# Designing a nanobody against an antibiotic biosynthesis monooxygenase

The target is an antibiotic biosynthesis monooxygenase from Actinomycetota: MVIIAGTIQMDPDKVADAMPAIVALMTATWAEDGCIDYVLSADPVRAGGIRIFEKWESDEALAAHMKAPHMAEFQQKAGDFGITAMSVERFDGATASKLI

The starting nanobody, numbered sequentially along its chain: QVQLVETGGGLVQPGGSLRLSCTASGFSIRNAILRWVRQAPGKGLEWLSGIFTSIDFITYADSVKGRFTISRDNAKNTLYLQMNSLQPDDTAVYFCAAVPTREEGLTIYINPMEYWGQGTQVTVSS

Backbone model:
């Protein structure tokens, strides 16, 4: 299991305008084979911050995601969001167990 | 001073091929988000392909997928667009555009400015 966690910083004034594209990306990604979880959400404290959290069954599932049509569509639109930074980490070999 | 210069346009017959070049100065294409865009006569801009070079993330518009290939030569600081199976509808001015990036640790910083070349004409005609 692969975990992706990170942040995107964008112009705070453009977050509301970006949300439809973010929702479209998440919705299409949930239908992908091997997608366990996929979240892009506004940070409630850091204005313009977007929190990234993803769970993938395998490297192959993540690699297919990076080539998916909805990723290309999102990248086309992302040029308008005033993105100034991104920081994304990959965690390999994760194992889930029930906490609660 | 950031500059992008497109070359390789010209006249080609339907079914033919061309390779466009975009040579960058003032930044390294190793650290950039680059794209190819075209403008057909009397029409708006059409995004064709993009590359986020530091992570090798490549995307294509459906209209050119399978016919066009984006690539680069880091040593020559040059982005390419290989165009195959060209048709009259591909007639346009072709532009490259770039947003320089910078890596510090785990963070990629993205320049707020997008730079454009002046374009190169591609004409597909019998």
């Amino acid at each position: 299991m692969v975990i992706i966690a990170g942040t995107i910083q964008m112009d705070p004034d453009k977050v509301a305008d970006a949300m439809p594209a973010i929702v479209a990306l998440m919705t299409a990604t949930w239908a992908e084979d091997g997608c366990i979880d996929y979240v892009l959400s506004a940070d409630p404290v850091r204005a313009g911050g977007i929190r990234i959290f993803e769970k993938w069954e395998s490297d192959e599932a993540l690699a297919a995601h990076m080539k998916a049509p909805h990723m290309a569509e999102f990248q086309q639109k992302a040029g308008d969001f005033g993105i100034t930074a991104m920081s994304v980490e990959r965690f390999d070999g994760a194992t889930a167990s029930k906490l609660i | 001073q950031v500059q992008l210069v497109e070359t390789g346009g010209g006249l080609v017959q339907p079914g033919g091929s061309l390779r466009l070049s975009c040579t960058a100065s003032g930044f390294s294409i190793r650290n950039a988000i680059l794209r190819w865009v075209r403008q057909a006569p009397g029409k708006g801009l059409e995004w064709l392909s993009g590359i986020f070079t530091s992570i090798d993330f490549i995307t294509y518009a459906d209209s050119v997928k399978g016919r066009f290939t984006i690539s680069r030569d880091n040593a020559k600081n040059t982005l390419y667009l290989q165009m195959n199976s060209l048709q009259p509808d591909d007639t346009a001015v072709y532009f490259c555009a770039a947003v320089p990036t910078r890596e510090e640790g785990l963070t990629i910083y993205i320049n707020p400015m997008e730079y454009w070349g002046q374009g190169t004409q591609v004409t597909v005609s019998s």

Every structure and binding outcome described here is a computational prediction, not a measurement.

## T59->Y

Q: Is the design with T59->Y, in the binder's CDR2, worse at binding than the starting nanobody?

A: Yes, it is predicted to be far worse. T59 rests against A72 on a target helix, whereas the tyrosine design cannot be placed reliably on the target. The ring may be too bulky here, and T59 stays.

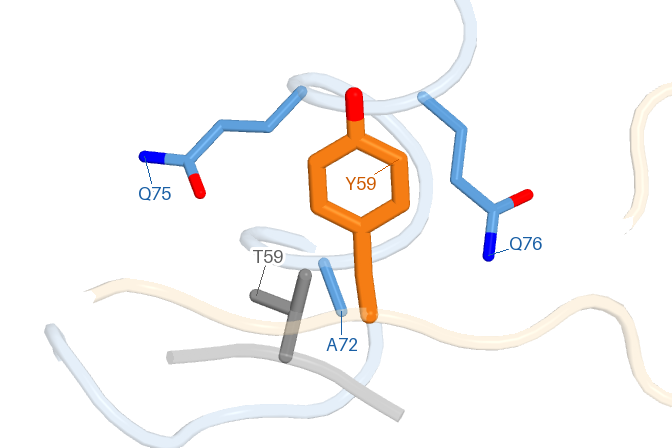
T59->Y near target A72, Q75 and Q76, with the old side chain gray, the new one orange and the target's residues blue. These views use one predicted model apiece and draw its polar contacts as dashes; the discussion ignores those that don't recur across predictions.

## Y109->S

Q: We need a binder at least as good as the starting one. Does Y109->S, in CDR3, clear that bar?

A: No, it is predicted to fall far short. Y109 lies against A85 on a target strand, and with serine no convincing complex emerges. Serine probably offers too little nonpolar surface, so we keep Y109.

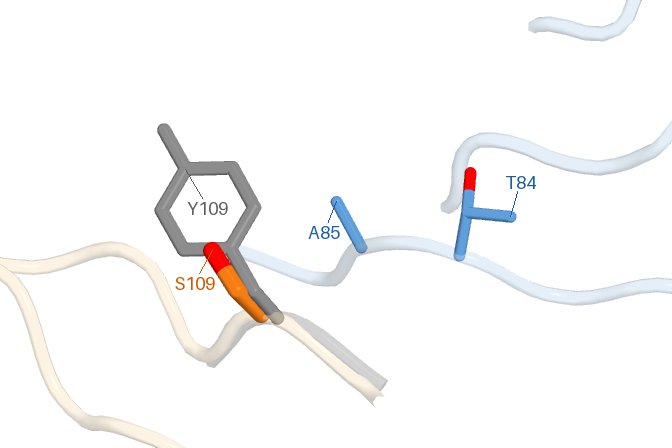
Y109->S beside target T84 and A85.

## F57->Y, T59->N and L106->N

Q: What happens to binding with F57->Y and T59->N in CDR2, plus L106->N in CDR3?

A: It is predicted to go up. F57 touches target M66, M71 and Q75; Y57 keeps only M66 but adds a hydrogen bond to its backbone. N59 retains the contact with target A72 and hydrogen-bonds to Q75. N106 keeps a bond from its own backbone to target S87, and hydrogen-bonds to target E89, which leucine merely leans on.

Each new side chain finds a polar partner, but none can be credited alone. All three enter the best design so far.

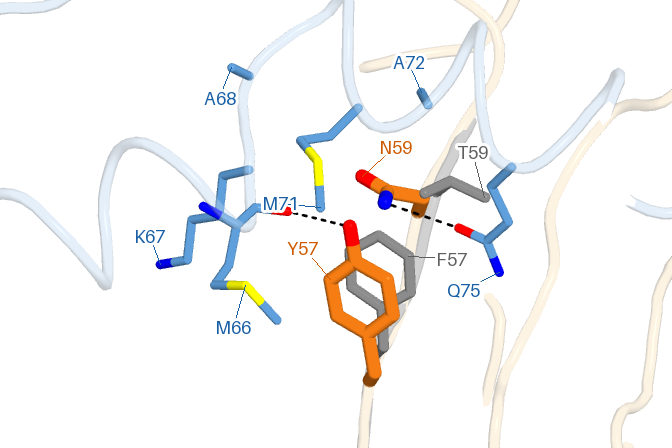
T59->N and F57->Y among target M66, M71, A72 and Q75.

## I110->L

Q: Does the nanobody bind the target better with I110->L in CDR3?

A: Yes, the prediction is better. Both residues contact target I83 and T84 and form a backbone-to-backbone hydrogen bond with T84. Leucine also reaches target M86. Isoleucine does so in the starting design too, so the gain may reflect a subtler fit of leucine's shape. L110 is carried forward.

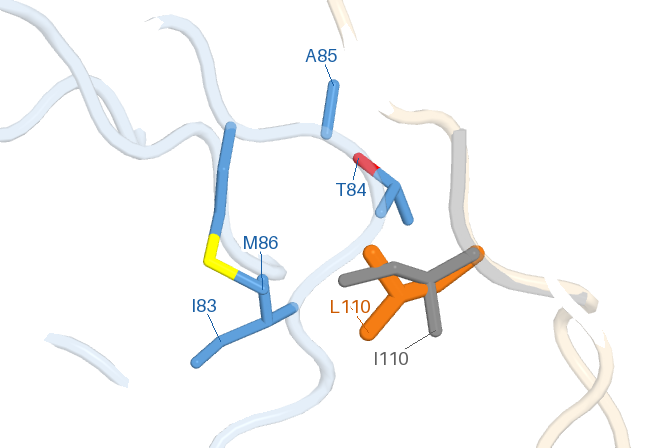
I110->L against target I83, T84, A85 and M86.

## N59->H

Q: Is the N59->H design worse at binding than the best design so far?

A: Yes, it is computed to be worse. In the best design so far, N59 hydrogen-bonds to target Q75 and the M66 backbone. Histidine still touches target A72 and Q75 but makes neither bond. Either the lost bonds or the ring's bulk could matter, with bulk also fitting the tyrosine result. N59 stays.

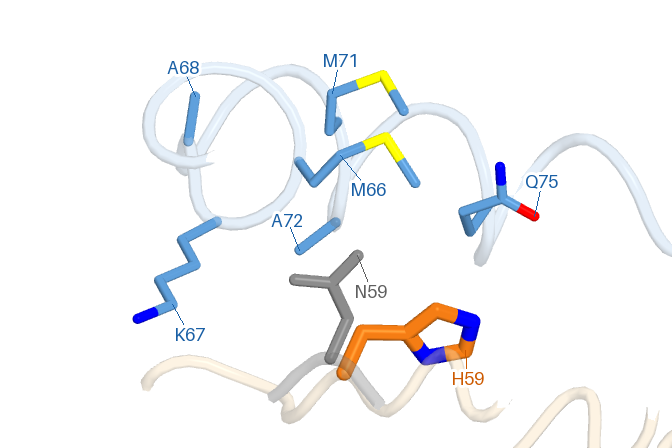
N59->H near target M66, A72 and Q75.

## Y57->N

Q: Does Y57->N at least match the best design so far?

A: No, it is predicted to fall short. Asparagine still touches target M66 and gains a hydrogen bond to Q75, but loses the bond to the M66 backbone. It seems too short to stand in for tyrosine, which we keep.

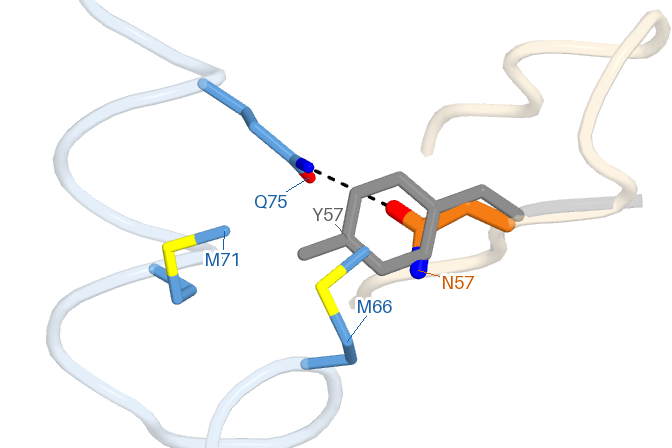
Y57->N near target M66, M71 and Q75.

## Y109->D

Q: What happens to binding with Y109->D?

A: It is expected to drop sharply. Tyrosine covers target A85, while the aspartate design has no dependable docked position. A short, charged side chain is plausibly a poor partner for alanine's methyl group. Y109 stays.

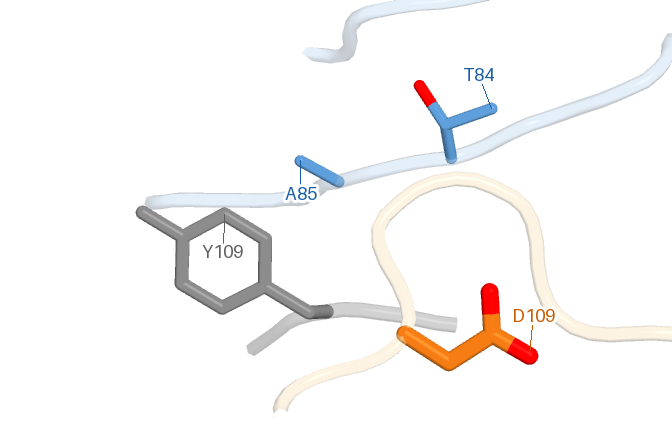
Y109->D, laid onto the earlier design's pose, beside target T84 and A85.

## Y109->I

Q: Does the nanobody bind better with Y109->I?

A: No, predicted binding is about the same. Isoleucine only grazes target T84 and A85, so tyrosine's closer contact with A85 appears dispensable. Set beside serine and aspartate, this suggests that nonpolar bulk matters more than the ring itself. With no gain, Y109 remains.

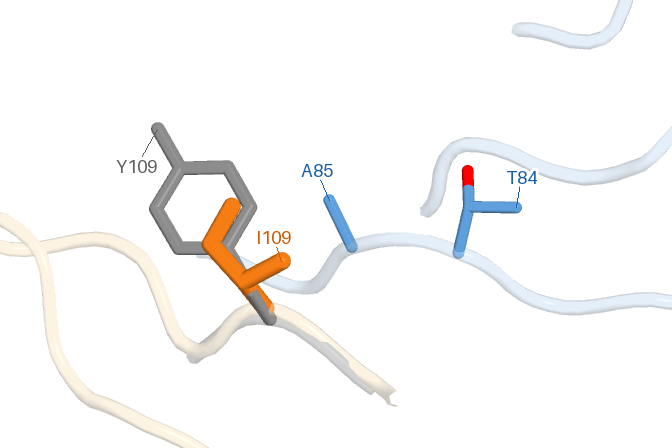
Y109->I beside target T84 and A85.

## L110->D

Q: Is the L110->D design worse at binding than the best design so far?

A: Yes, far worse in the prediction. Leucine nestles against target I83, T84 and M86, but with aspartate the binder's placement becomes uncertain. Burying a charge against this largely greasy patch is probably costly. We keep L110.

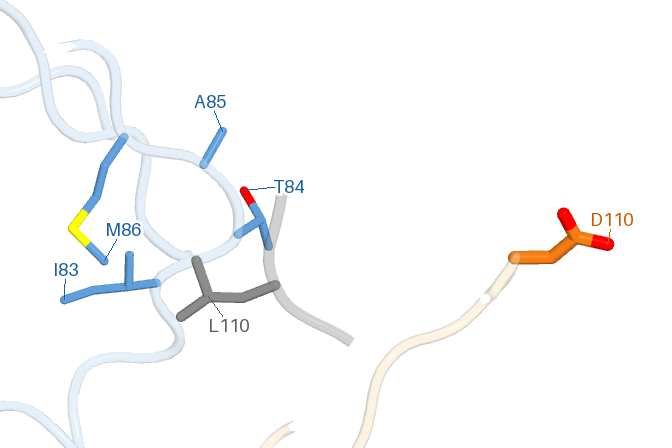
L110->D, laid onto the earlier design's pose, near target I83, T84 and M86.

## I108->L, Y109->Q and L110->I

Q: We want to equal the best design so far or beat it. Do I108->L, Y109->Q and L110->I, all in CDR3, manage that together?

A: No, predicted binding falls short. The backbone hydrogen bonds from binder position 108 to target M86 and from 110 to target T84 both survive. Q109 only brushes target T84 and A85, while I110 keeps leucine's contacts and adds A85.

Polar glutamine or the reversal of I110->L could be responsible, but the contacts do not single out a cause. None of the three is kept.

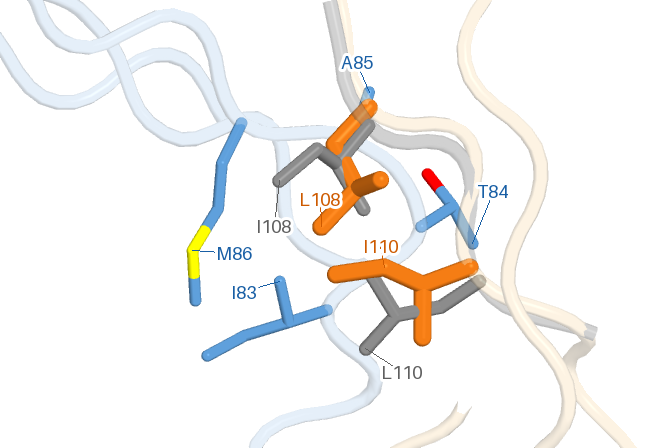
L110->I and I108->L along target I83, T84, A85 and M86.

## N59->T

Q: What happens to binding when N59->T restores the original residue?

A: It is predicted to stay put. Threonine touches only target A72, giving up the hydrogen bonds to Q75 and the M66 backbone. Those bonds therefore seem to add little, making size the likelier problem for histidine and tyrosine. N59 remains.

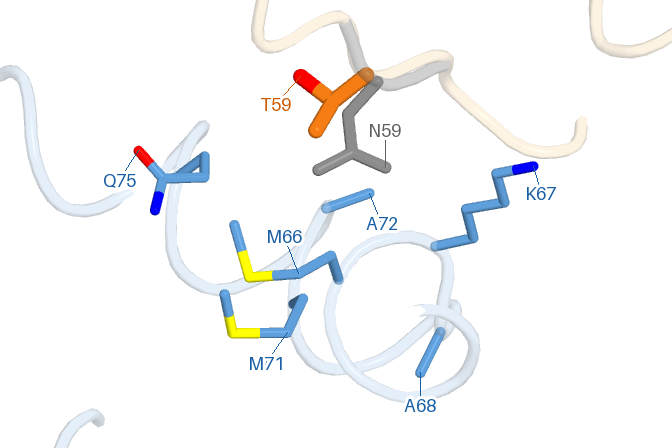
N59->T near target M66, A72 and Q75.

## N106->S

Q: Does the nanobody bind better with N106->S?

A: No, it is modelled as worse. Serine keeps the bond from its backbone to target S87 and adds a second hydrogen bond to that residue, but loses the one to target E89. Asparagine's longer reach to the carboxylate appears more valuable, and N106 stays.

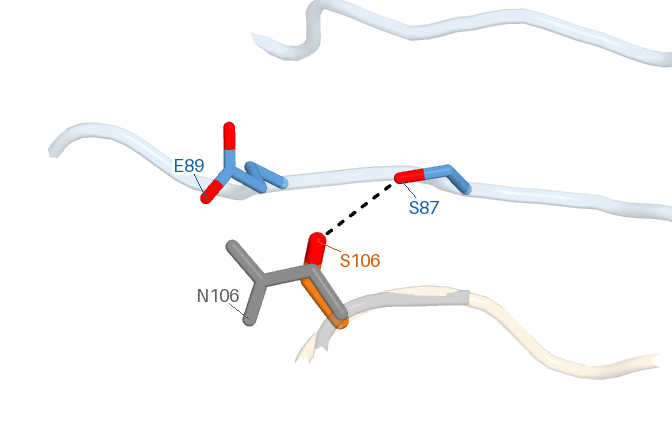
N106->S beside target S87 and E89.

## G50->N

Q: Is the design with G50->N, in CDR2, worse at binding than the best design so far?

A: Yes, it is predicted to be worse. Both residues make only glancing contact with target Q75, but the binder's N59 loses its hydrogen bond to Q75. Since N59->T sheds that bond without penalty, crowding from the added side chain may be the better explanation. We keep G50.

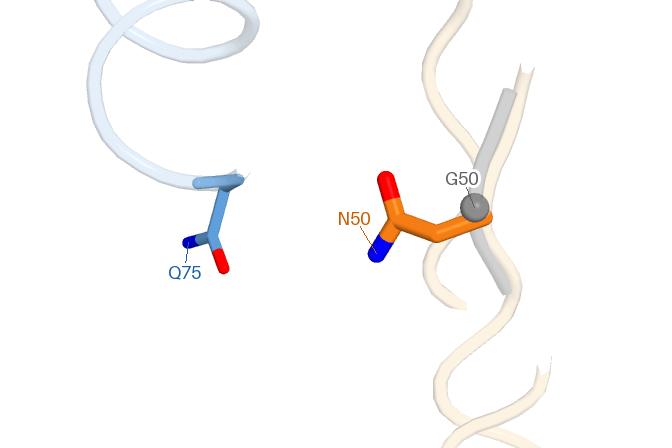
G50->N near target Q75.

## Y57->H

Q: Does Y57->H meet the standard of the best design so far?

A: No, its computed binding falls short. Like asparagine, histidine touches target M66 and trades the hydrogen bond to its backbone for one to target Q75. A smaller ring apparently cannot deliver its donor to the same spot. This substitution is dropped.

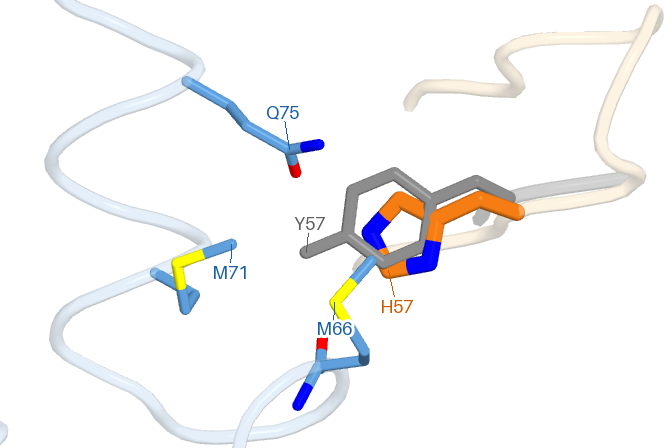
Y57->H near target M66, M71 and Q75.

## Y57->W

Q: What happens to binding with Y57->W?

A: It is expected to go up. Tryptophan preserves the contact with target M66 and the hydrogen bond to its backbone, and also spreads over target M71 and Q75. The indole seems to unite phenylalanine's coverage with tyrosine's ability to donate a bond.

The binder's D62 also no longer sits close to the like-charged target E73, though that explains little, since it also happens with N59->H, N106->S and Y57->H. W57 is carried forward.

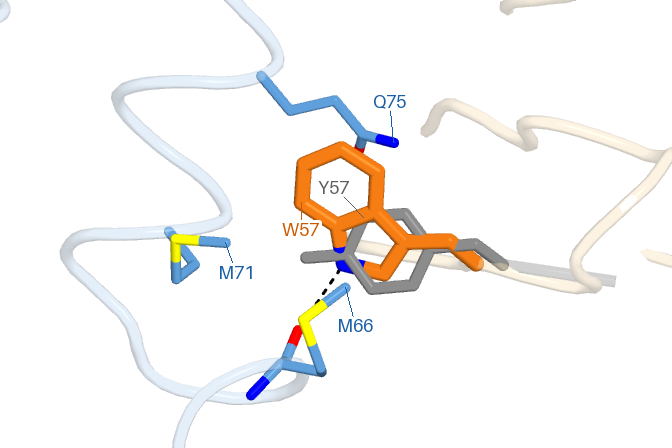
Y57->W near target M66, M71 and Q75.

## I33->F, W57->F and N106->T

Q: Does the nanobody bind better with I33->F in CDR1, together with W57->F and N106->T?

A: No, the prediction is worse. F33 settles against target M86, which isoleucine hardly reaches. F57 keeps tryptophan's packing partners but cannot donate a hydrogen bond to the target's M66 backbone. T106 gains a bond to target S87 but only touches E89.

The lost bonds to M66 and E89 echo earlier setbacks, though no substitution is isolated and the effect of F33 is unknown. None is kept.

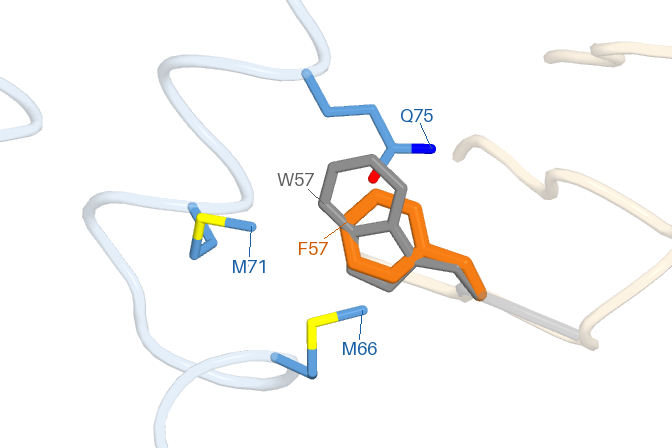
W57->F near target M66, M71 and Q75.

## The resulting design and the target's preferences

The best design overall carries F57->W, T59->N, L106->N and I110->L. It is predicted to bind far better than the start, with a confidently modelled interface.

Its sequence: QVQLVETGGGLVQPGGSLRLSCTASGFSIRNAILRWVRQAPGKGLEWLSGIFTSIDWINYADSVKGRFTISRDNAKNTLYLQMNSLQPDDTAVYFCAAVPTREEGNTIYLNPMEYWGQGTQVTVSS

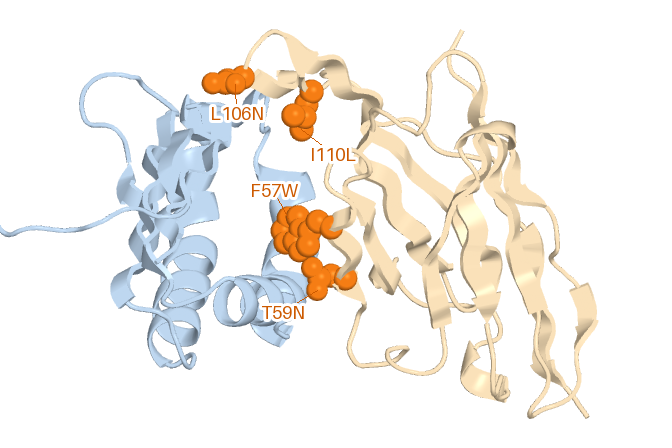
The final complex, with the target pale blue, the binder pale orange and side chains that differ from the start as orange spheres.

Against the target's helical surface, the predictions favor a large aromatic hydrogen-bond donor at binder position 57, reaching the target's M66 backbone while covering M71 and Q75. They prefer compact asparagine or threonine at binder position 59, and glycine over asparagine at 50. The binder's W47 and F52 touch target Q76 and M86, respectively, but are untested.

Along the target strand, the predictions favor CDR3 pairing its backbone through positions 108 and 110. The preferred binder side chains are leucine at 110 against target I83 and M86, tyrosine or isoleucine at 109, and asparagine at 106 to reach target E89.

In the binder, they argue against short polar residues at 57, histidine or tyrosine at 59, serine at 106 or 109, and aspartate at 109 or 110.